# Reading an antibody interface on ribosomal protein eL30

The target was eL30, a protein of the large ribosomal subunit from Methanothrix thermoacetophila.

Target sequence: MINIDRALRSSIRTGKVVLGSNSSLEHGLRGDAKLIIYASDCPEHVRQKLRSLEVPVYAYQSSGRDLGAACGKPFPVAALAVIEPGDSEIMALLREIRGVANE

Starting antibody Fv: VH: QVQLVQSGAEVKKPGASVKVSCKASGYTFTDYNIHWVRQAPGQGLEWMGYIFPINGEAKYHQNFKDRVTMTRDTSISTAYMELSRLRSDDTAVYYCARNGRNPDVRTFIAYWGQGTTVTVSS VL: DIVMSQSPSSLSASVGDRVTITCKSSQSLFDFIVNINGLAWYQQKPGKSPKLLIYWGSSRLSGVPDRFSGSGSGTDFTLTISSLQPEDFATYYCQQRADGYTFGQGTKLEIK

Predicted complex (target, then binder):
């Protein structure tokens, strides 16, 4: 299992991550997002739109306040998109969520 | 160069299942989704769904979700589409396809396999 | 599902003609976040796989001749071939990707 908070910080430092629901939707629609992460308190209508995108989605198990803190930000983050993972193991989350169940 | 090479033609009886393979080469398999699209003889294109190869999650069109299963094997860069409880109107050419590479085009299907003819006859 | 309706179902034309194919969607394809339309056009020749021509309503894929152009917005879209060439006789499909991935029924373009 990876430490998601550490992986997020690493991806922000060495890759490209966009924060916010609208930014995540835009990058998902344009096709340059590789992974979308949303907080447990992300509004339902936003979650539905994010899940309709052709981008893998991960549900962060804590609040937007905690997700914002994991990104080193003083504000809540309802959703974010990983554009370039950089040196991070963040993409390993995708291999752990769903891929194992399909074998 | 991007290639999607599909398995050969199949002849099936009603009620059987068919599993079509799609082997990808020329790119990082887990970076792009694989769509499945079929085309009945003399008819148009019908989107069936897609799979995220990195985690195996699939999204199906509602007309197929009860009968279709999309899977992949990342160790051999191969996607699969299985359609069960076949009917004669499932006779079609089945295509696998991949999204484009460049930004903006990446959300549109751009690379297609050669197609696999599946014939369902009583 | 967003229903995609093409018109005409078929047409006959001569080399050099200007042809227009229309596509109507049951819902708007305009995305307010990216301010573009989620519509593509494909060409398919008999026995061949489809080929992407136009994406985002009017953007021409690299390698597609400039005689192909896409226009329209919202629910009404047009593919225009300004001077028909022998290699353009094919079936053309529109496709939406605003909500799902639905194709139109196709327009068969035949040589007169």
């Amino acid at each position: 299992m990876i430490n998601i908070d550490r992986a997020l910080r690493s991806s922000i430092r060495t890759g490209k991550v966009v924060l916010g629901s609208n930014s995540s939707l835009e990058h998902g629609l344009r096709g340059d997002a590789k992974l979308i992460i949303y907080a447990s308190d992300c509004p339902e209508h936003v979650r539905q739109k994010l899940r309709s995108l052709e981008v893998p989605v991960y549900a962060y198990q804590s609040s937007g306040r905690d997700l914002g803190a994991a990104c080193g930000k003083p504000f809540p983050v309802a959703a974010l998109a990983v554009i370039e993972p950089g040196d991070s193991e963040i993409m390993a989350l995708l291999r752990e969520i769903r891929g194992v169940a399909n074998e | 160069q991007v290639q999607l090479v599909q398995s050969g033609a199949e002849v099936k009886k009603p009620g059987a299942s068919v599993k079509v393979s799609c082997k990808a080469s020329g790119y990082t398999f887990t970076d792009y989704n694989i769509h499945w699209v079929r085309q009945a003889p003399g008819q148009g294109l019908e989107w069936m769904g897609y799979i995220f190869p990195i985690n195996g999650e699939a999204k199906y069109h509602q007309n197929f979700k009860d009968r279709v299963t999309m899977t992949r094997d990342t160790s051999i860069s191969t996607a699969y589409m299985e359609l069960s409880r076949l009917r004669s109107d499932d006779t079609a050419v089945y295509y696998c396809a991949r999204n484009g590479r460049n930004p903006d085009v990446r959300t549109f299907i751009a690379y297609w396999g050669q197609g696999t003819t599946v014939t369902v006859s009583s | 599902d967003i229903v995609m309706s093409q018109s005409p179902s078929s047409l006959s034309a001569s080399v050099g003609d200007r042809v227009t194919i229309t596509c109507k969607s049951s819902q708007s394809l305009f995305d307010f976040i990216v301010n573009i339309n989620g519509l593509a056009w494909y060409q398919q020749k008999p026995g061949k796989s489809p080929k992407l021509l136009i994406y985002w309503g009017s953007s021409r894929l690299s390698g597609v001749p400039d005689r192909f152009s896409g226009s329209g917005s919202g629910t009404d879209f047009t593919l225009t071939i300004s001077s028909l060439q022998p290699e353009d006789f094919a079936t053309y499909y529109c496709q939406q990707r605003a909500d799902g991935y639905t194709f139109g029924q196709g327009t068969k373009l035949e040589i007169k």

The site spanned a helix ending at R30, loop residues G31 and D32, strand residue K34, the stretch from R51 to P56, and a helix carrying M91 and L94.

Target residues have no prefix, while H: and L: mark the antibody's heavy and light chains, each numbered sequentially. Each candidate was built from and compared with the incumbent, the best design so far. All structures and outcomes were model predictions, untested by experiment.

## 1. H:R106->Y and L:R97->Y

H:R106 lay against G31, near the like charge of K34, and L:R97 grazed L29. With tyrosine at both positions, predicted binding was far weaker. No reliable pose emerged, leaving the cause unclear.

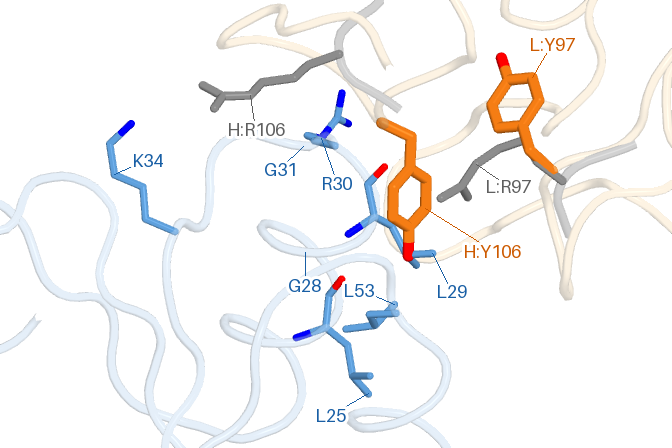
H:R106->Y and L:R97->Y overlaid on the earlier pose near L29, G31 and K34, with old side chains gray, new ones orange and target residues blue. In every panel, a dashed line is a polar contact in that particular model; the text follows the consensus of the predictions, so the two can differ.

## 2. H:N33->G and L:I33->V

H:N33 hydrogen-bonded to E54, and L:I33 rested on L25 and E26. The candidate ranked far worse and could not be placed confidently. Glycine has no side chain to offer E54, a plausible cost, although the shorter valine may also have contributed.

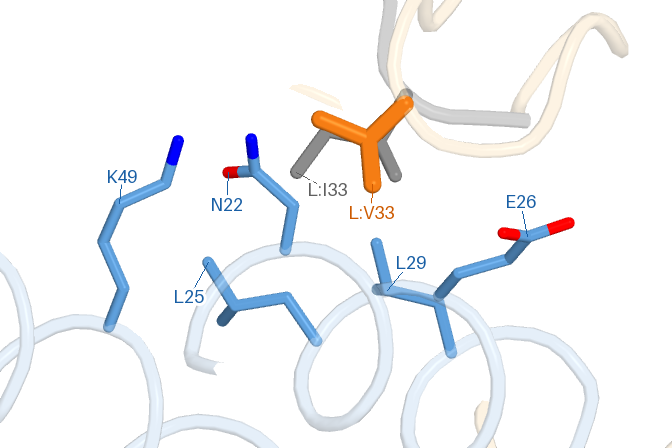
L:I33->V beside L25 and E26.

## 3. H:I54->L and H:G56->H

H:I54 touched L94, while H:G56 had no lasting contact. A large predicted loss followed, with no dependable pose. Leucine's different branching may have fitted poorly, or histidine may have strained a turn suited to glycine.

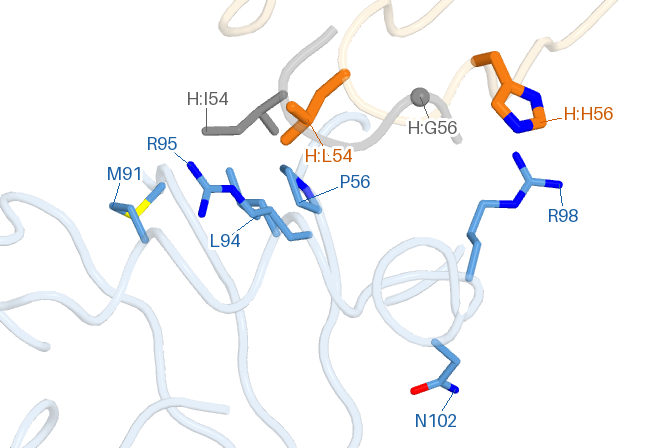
H:I54->L and H:G56->H near M91, L94 and R98.

## 4. H:I54->W and L:Y101->R

These substitutions replaced the isoleucine against L94 and a tyrosine hydrogen-bonded to E54. By the model, the candidate was far less likely to bind. Its placement was uncertain, so crowding by tryptophan and loss of the tyrosine's bond both remained possible causes.

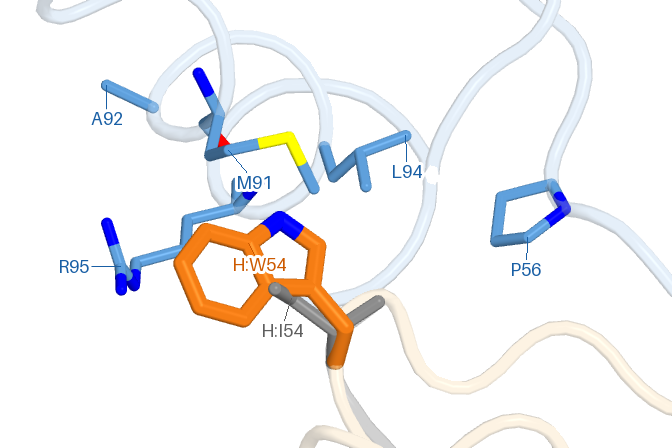
H:I54->W overlaid on the earlier pose near M91 and L94.

## 5. H:F52->W and L:D31->Y

H:F52 lay across E54, V55 and P56, whereas L:D31 only brushed L29. Predicted binding became much weaker, and no trustworthy complex formed. Both side chains grew, and tryptophan may have been too broad for that loop surface.

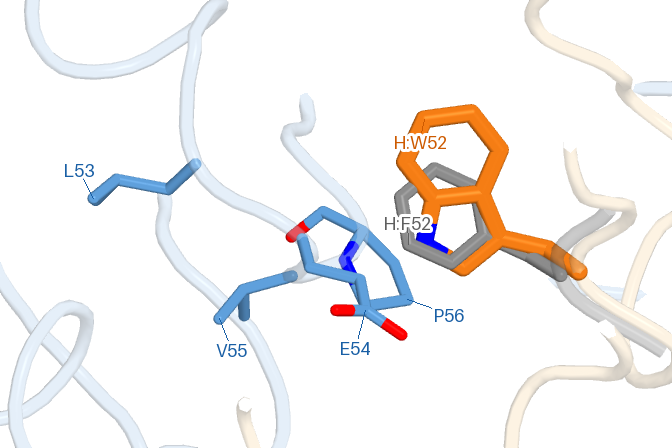
H:F52->W beside E54, V55 and P56.

## 6. H:N33->S, H:T107->A and L:I36->K

H:N33 donated a hydrogen bond to E54, H:T107 leaned on L29 and R30, and L:I36 made no steady contact. The result was a predicted gain, and this candidate became the incumbent.

Serine kept the E54 bond, alanine only skimmed L29 and R30, and lysine found no stable partner. Smaller side chains may have eased the fit, but no substitution was tested alone.

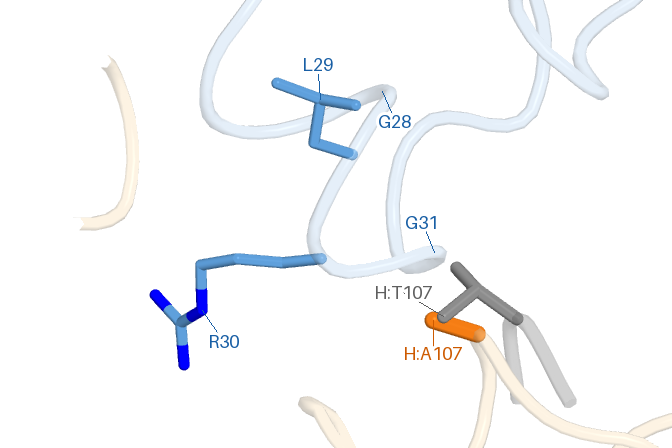
H:T107->A beside L29 and R30.

## 7. L:V34->Y and L:R97->L

L:V34 sat against E26 and L29, and L:R97 lightly touched L29. The pair ranked far worse than the new incumbent and gave no convincing pose. Tyrosine may have crowded the helix where compact valine fitted, though removing the arginine could also have mattered.

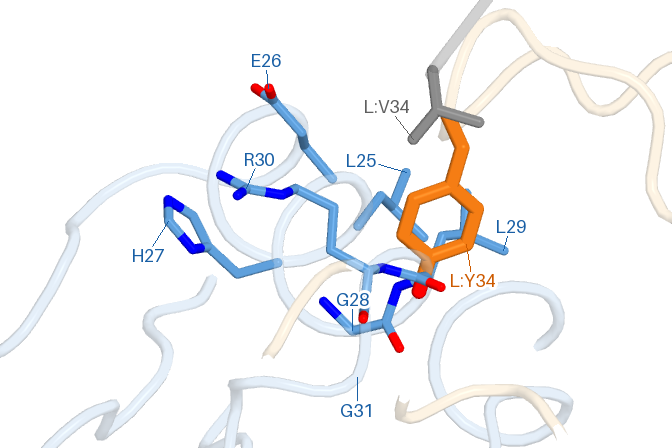
L:V34->Y overlaid on the earlier pose near E26, L29 and R30.

## 8. H:N99->R and L:D31->V

H:N99 hydrogen-bonded to E54, and L:D31 grazed L29. Predicted binding was stronger, so both substitutions were carried forward.

H:R99 lay against E54 and formed a salt bridge with it, while valine still only brushed L29. L:R97 now bridged to E54 as well, although H:D104 and H:R106 lost hydrogen bonds to the backbone at R30 and G31. Positive charge around the E54 carboxylate plausibly outweighed those losses, but valine's share could not be separated.

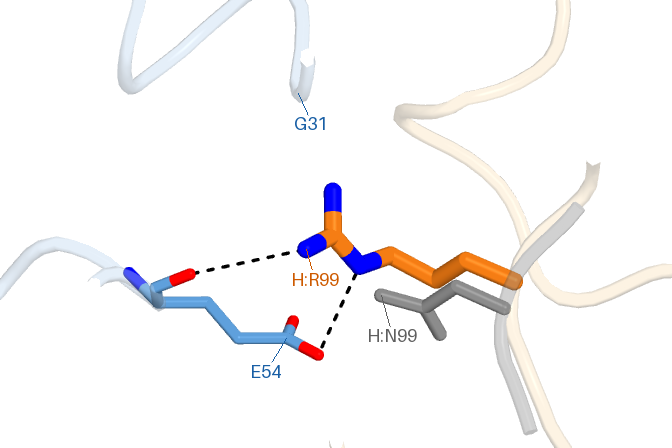
H:N99->R with G31 and E54.

## 9. H:N55->V, H:R99->K and L:V34->M

H:N55 touched L94, H:R99 paired with E54, and L:V34 met E26 and R30. Together the substitutions brought a large predicted loss.

The new valine reached P56 and L94, lysine kept the salt bridge, and methionine touched E26 and L29. H:E57 gained a bridge to R98, but L:R97 lost its bridge to E54 and H:I54 left L94. Conserving charge was apparently not enough to preserve the surrounding fit.

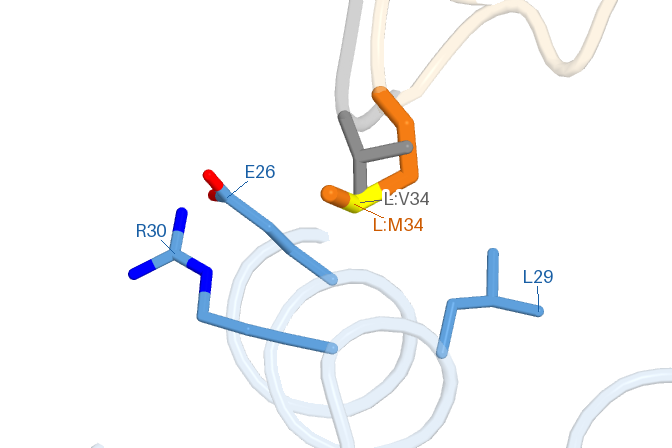
L:V34->M beside E26, L29 and R30.

## 10. H:R106->E, L:V34->Y and L:Y101->H

H:R106 rested on G31 and D32, L:V34 on E26 and R30, and L:Y101 hydrogen-bonded to E54. The model rated binding far less likely and settled on no pose. Glutamate may have repelled D32, tyrosine may have crowded the helix, and histidine may have fallen short of E54.

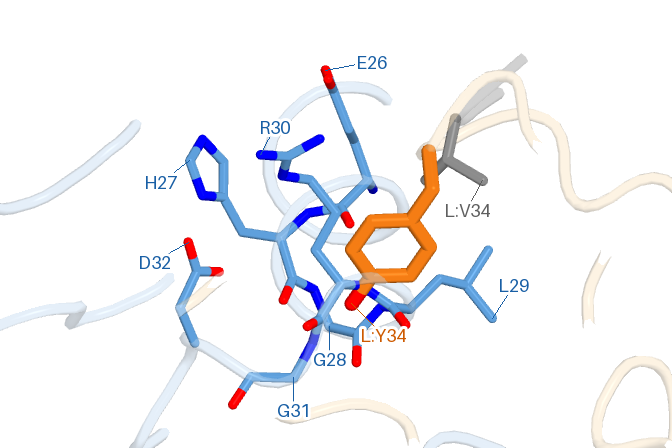
L:V34->Y overlaid on the earlier pose near E26 and R30.

## 11. H:R106->K and L:I33->H

H:R106 contacted G31 and D32, while L:I33 covered N22, L25 and E26. The ranking was essentially unchanged, and the incumbent stayed. Both replacements kept those contacts, and histidine added a hydrogen bond to N22. These positions seemed to allow some variety, though the extra bond brought no net benefit.

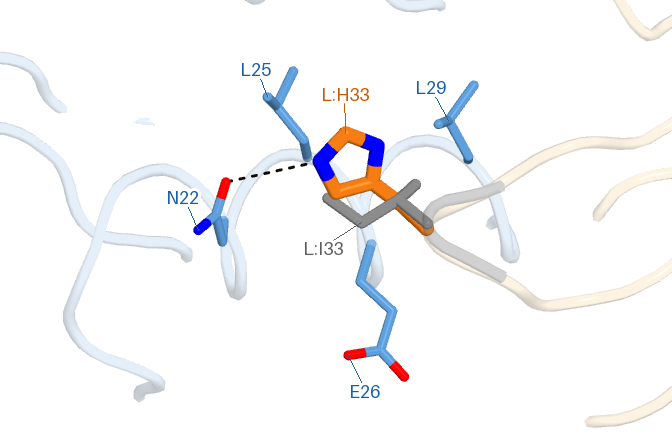
L:I33->H beside N22, L25 and E26.

## 12. H:N55->S, H:R99->M and L:I33->H

H:N55 met L94, H:R99 bridged to E54, and L:I33 lay along N22, L25 and E26. Predicted binding was far weaker, with no reliable pose. Since the histidine had been tolerated in candidate 11, suspicion fell on methionine, which offered E54 neither charge nor a hydrogen-bond donor. Serine could not be ruled out.

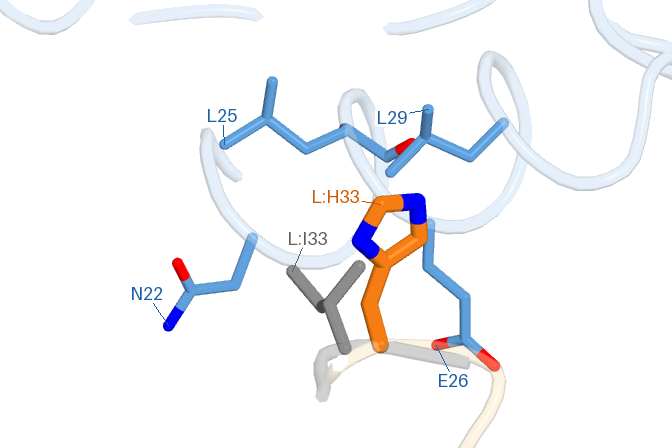
L:I33->H overlaid on the earlier pose near N22, L25 and E26.

## 13. H:S33->R and L:R97->F

Both original residues held E54, H:S33 by a hydrogen bond and L:R97 by a salt bridge. This candidate ranked far worse, and its placement was unresolved. Arginine was perhaps too long for serine's space, and phenylalanine could not pair with a carboxylate.

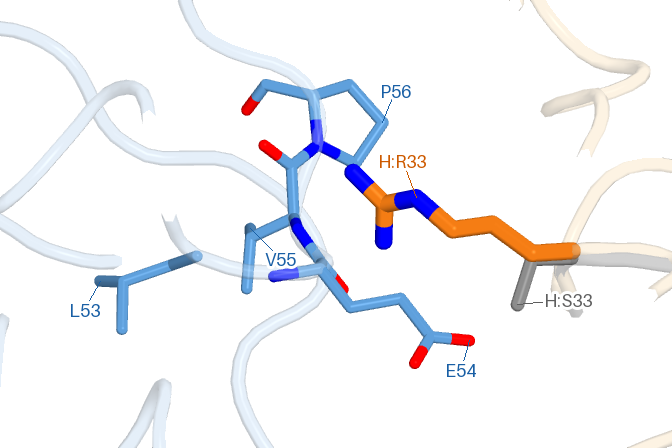
H:S33->R overlaid on the earlier pose near E54.

## 14. H:Y50->F and L:W56->L

H:Y50 lay against E54 and hydrogen-bonded to the L53 backbone, while L:W56 skimmed L29. The predicted loss was large.

Phenylalanine stayed on E54 without the hydrogen bond, leucine made no steady contact, and H:R99 picked up contact with G31. The missing hydroxyl was a plausible cause, as was losing tryptophan's support for nearby loops.

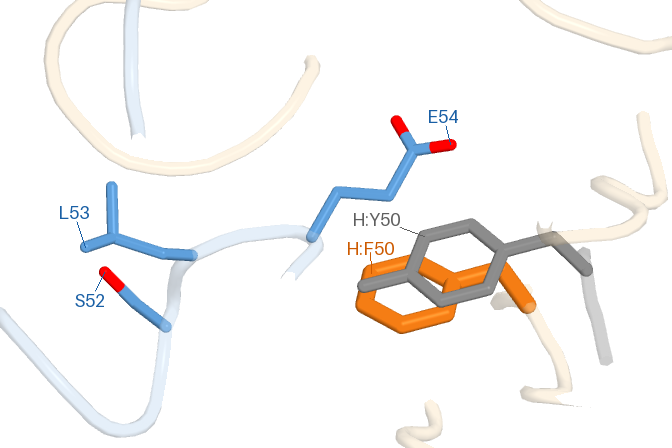
H:Y50->F beside L53 and E54.

## 15. H:F52->N, L:K36->D and L:R97->N

H:F52 covered E54 through P56, L:K36 sat near the like charge of R30, and L:R97 paired with E54. Binding became far less likely by the model, which found no clear pose. Any relief of repulsion at R30 was probably outweighed by giving up the aromatic ring and the salt bridge.

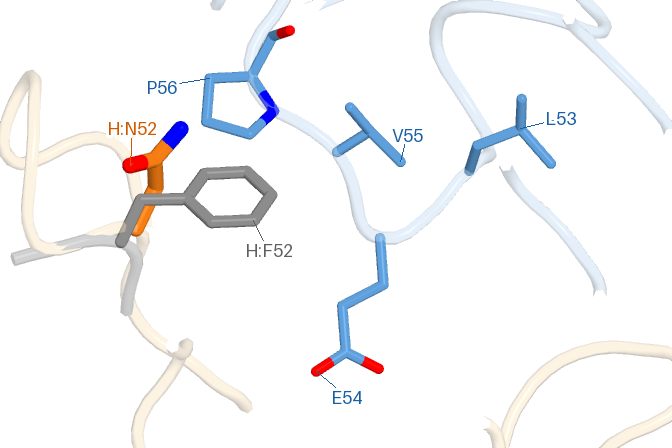
H:F52->N overlaid on the earlier pose near E54, V55 and P56.

## 16. H:I54->V, H:K59->Q and L:W56->I

H:I54 nestled against M91 and L94, while H:K59 and L:W56 only grazed R51 and L29, respectively. The candidate ranked far worse and lacked a dependable pose. Valine may have been too short for the hydrophobic patch, but replacing L:W56 was also a feature shared with candidate 14.

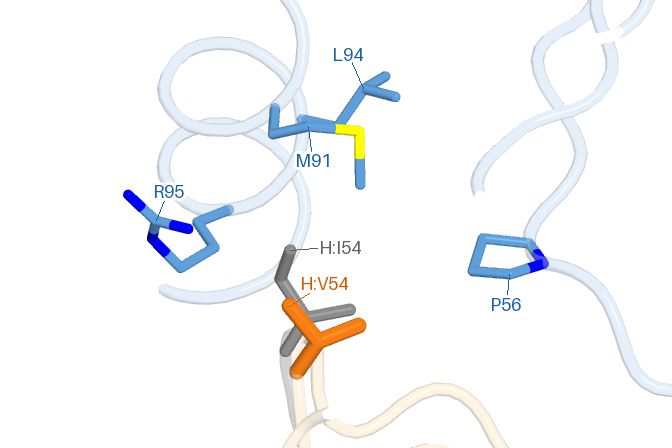
H:I54->V beside M91 and L94.

## 17. H:R101->S and H:F108->W

Neither of these CDR-H3 residues made lasting contact with the target. Replacing them gave a predicted gain and a new incumbent. Serine and tryptophan had no steady target partners either, so contacts did not explain the result. An effect on loop shape was possible.

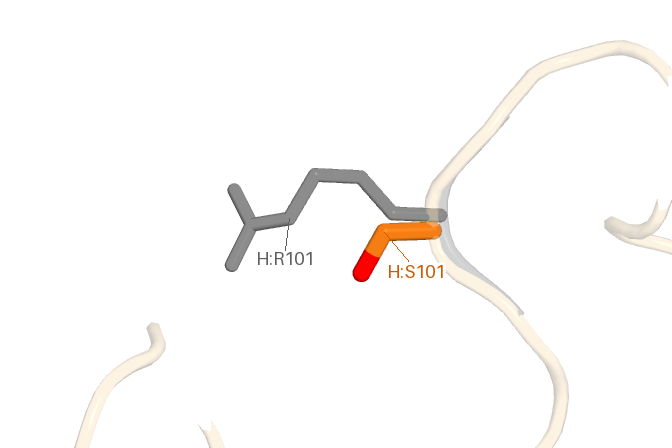
H:R101->S, with no target residue near enough to draw.

## 18. H:F52->L and H:S101->P

H:F52 spanned E54, V55 and P56, and H:S101 had no steady contact. Predicted binding was much weaker.

Leucine touched the same residues and proline stayed off the target, but H:I54 lost M91 and H:R106 lost a salt bridge with D32. Leucine may have seated the loop differently from a flat ring, or proline may have distorted CDR-H3.

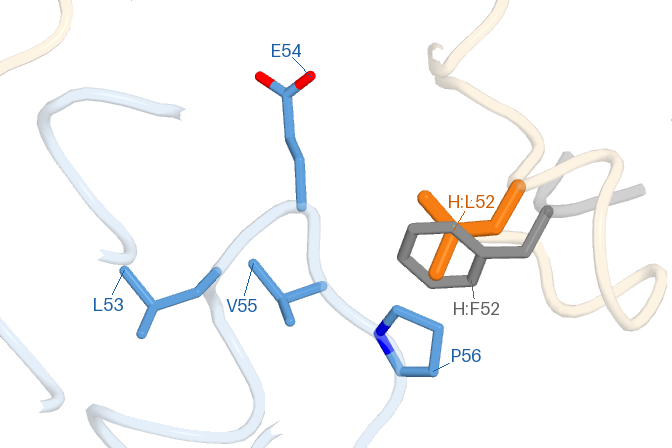
H:F52->L beside E54, V55 and P56.

## The final design and the target's preferences

Candidate 17 was the best overall and ranked far better than the start, with a confidently predicted interface. It carried H:N33->S, H:N99->R, H:R101->S, H:T107->A, H:F108->W, L:D31->V and L:I36->K.

Final sequences: VH: QVQLVQSGAEVKKPGASVKVSCKASGYTFTDYSIHWVRQAPGQGLEWMGYIFPINGEAKYHQNFKDRVTMTRDTSISTAYMELSRLRSDDTAVYYCARRGSNPDVRAWIAYWGQGTTVTVSS VL: DIVMSQSPSSLSASVGDRVTITCKSSQSLFVFIVNKNGLAWYQQKPGKSPKLLIYWGSSRLSGVPDRFSGSGSGTDFTLTISSLQPEDFATYYCQQRADGYTFGQGTKLEIK

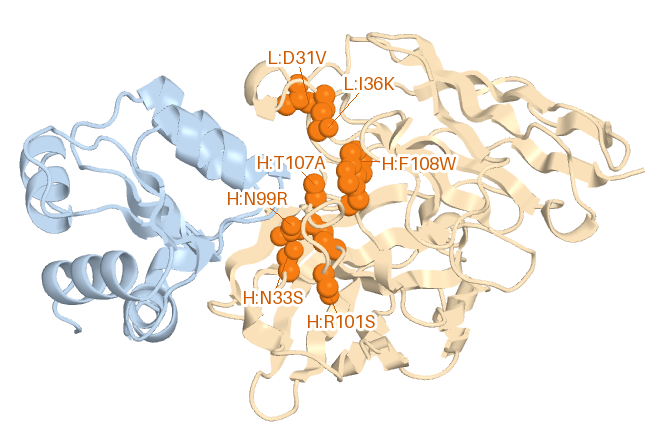
The final complex, with the target pale blue, the binder pale orange and side chains differing from the start as orange spheres.

The predictions favored a polar pocket around E54: a small donor at H:S33, further hydrogen bonds from H:H35 and L:Y101, and a salt bridge from H:R99. They also favored keeping L:R97 and H:Y50, although the former's bridge to E54 and the latter's bond to L53 were absent from the final model.

Around that pocket, they favored a phenyl ring at H:F52 over E54 through P56, isoleucine at H:I54 against M91 and L94, and compact side chains at L:V34 and H:A107 beside R30. A positive residue suited H:R106 near D32, while L:I33 tolerated histidine.

Candidates fared poorly in the model when they removed polar partners of E54, added bulk at H:S33 or L:V34, or reshaped H:F52 or H:I54. Because substitutions always came in groups, each of these preferences remained an inference.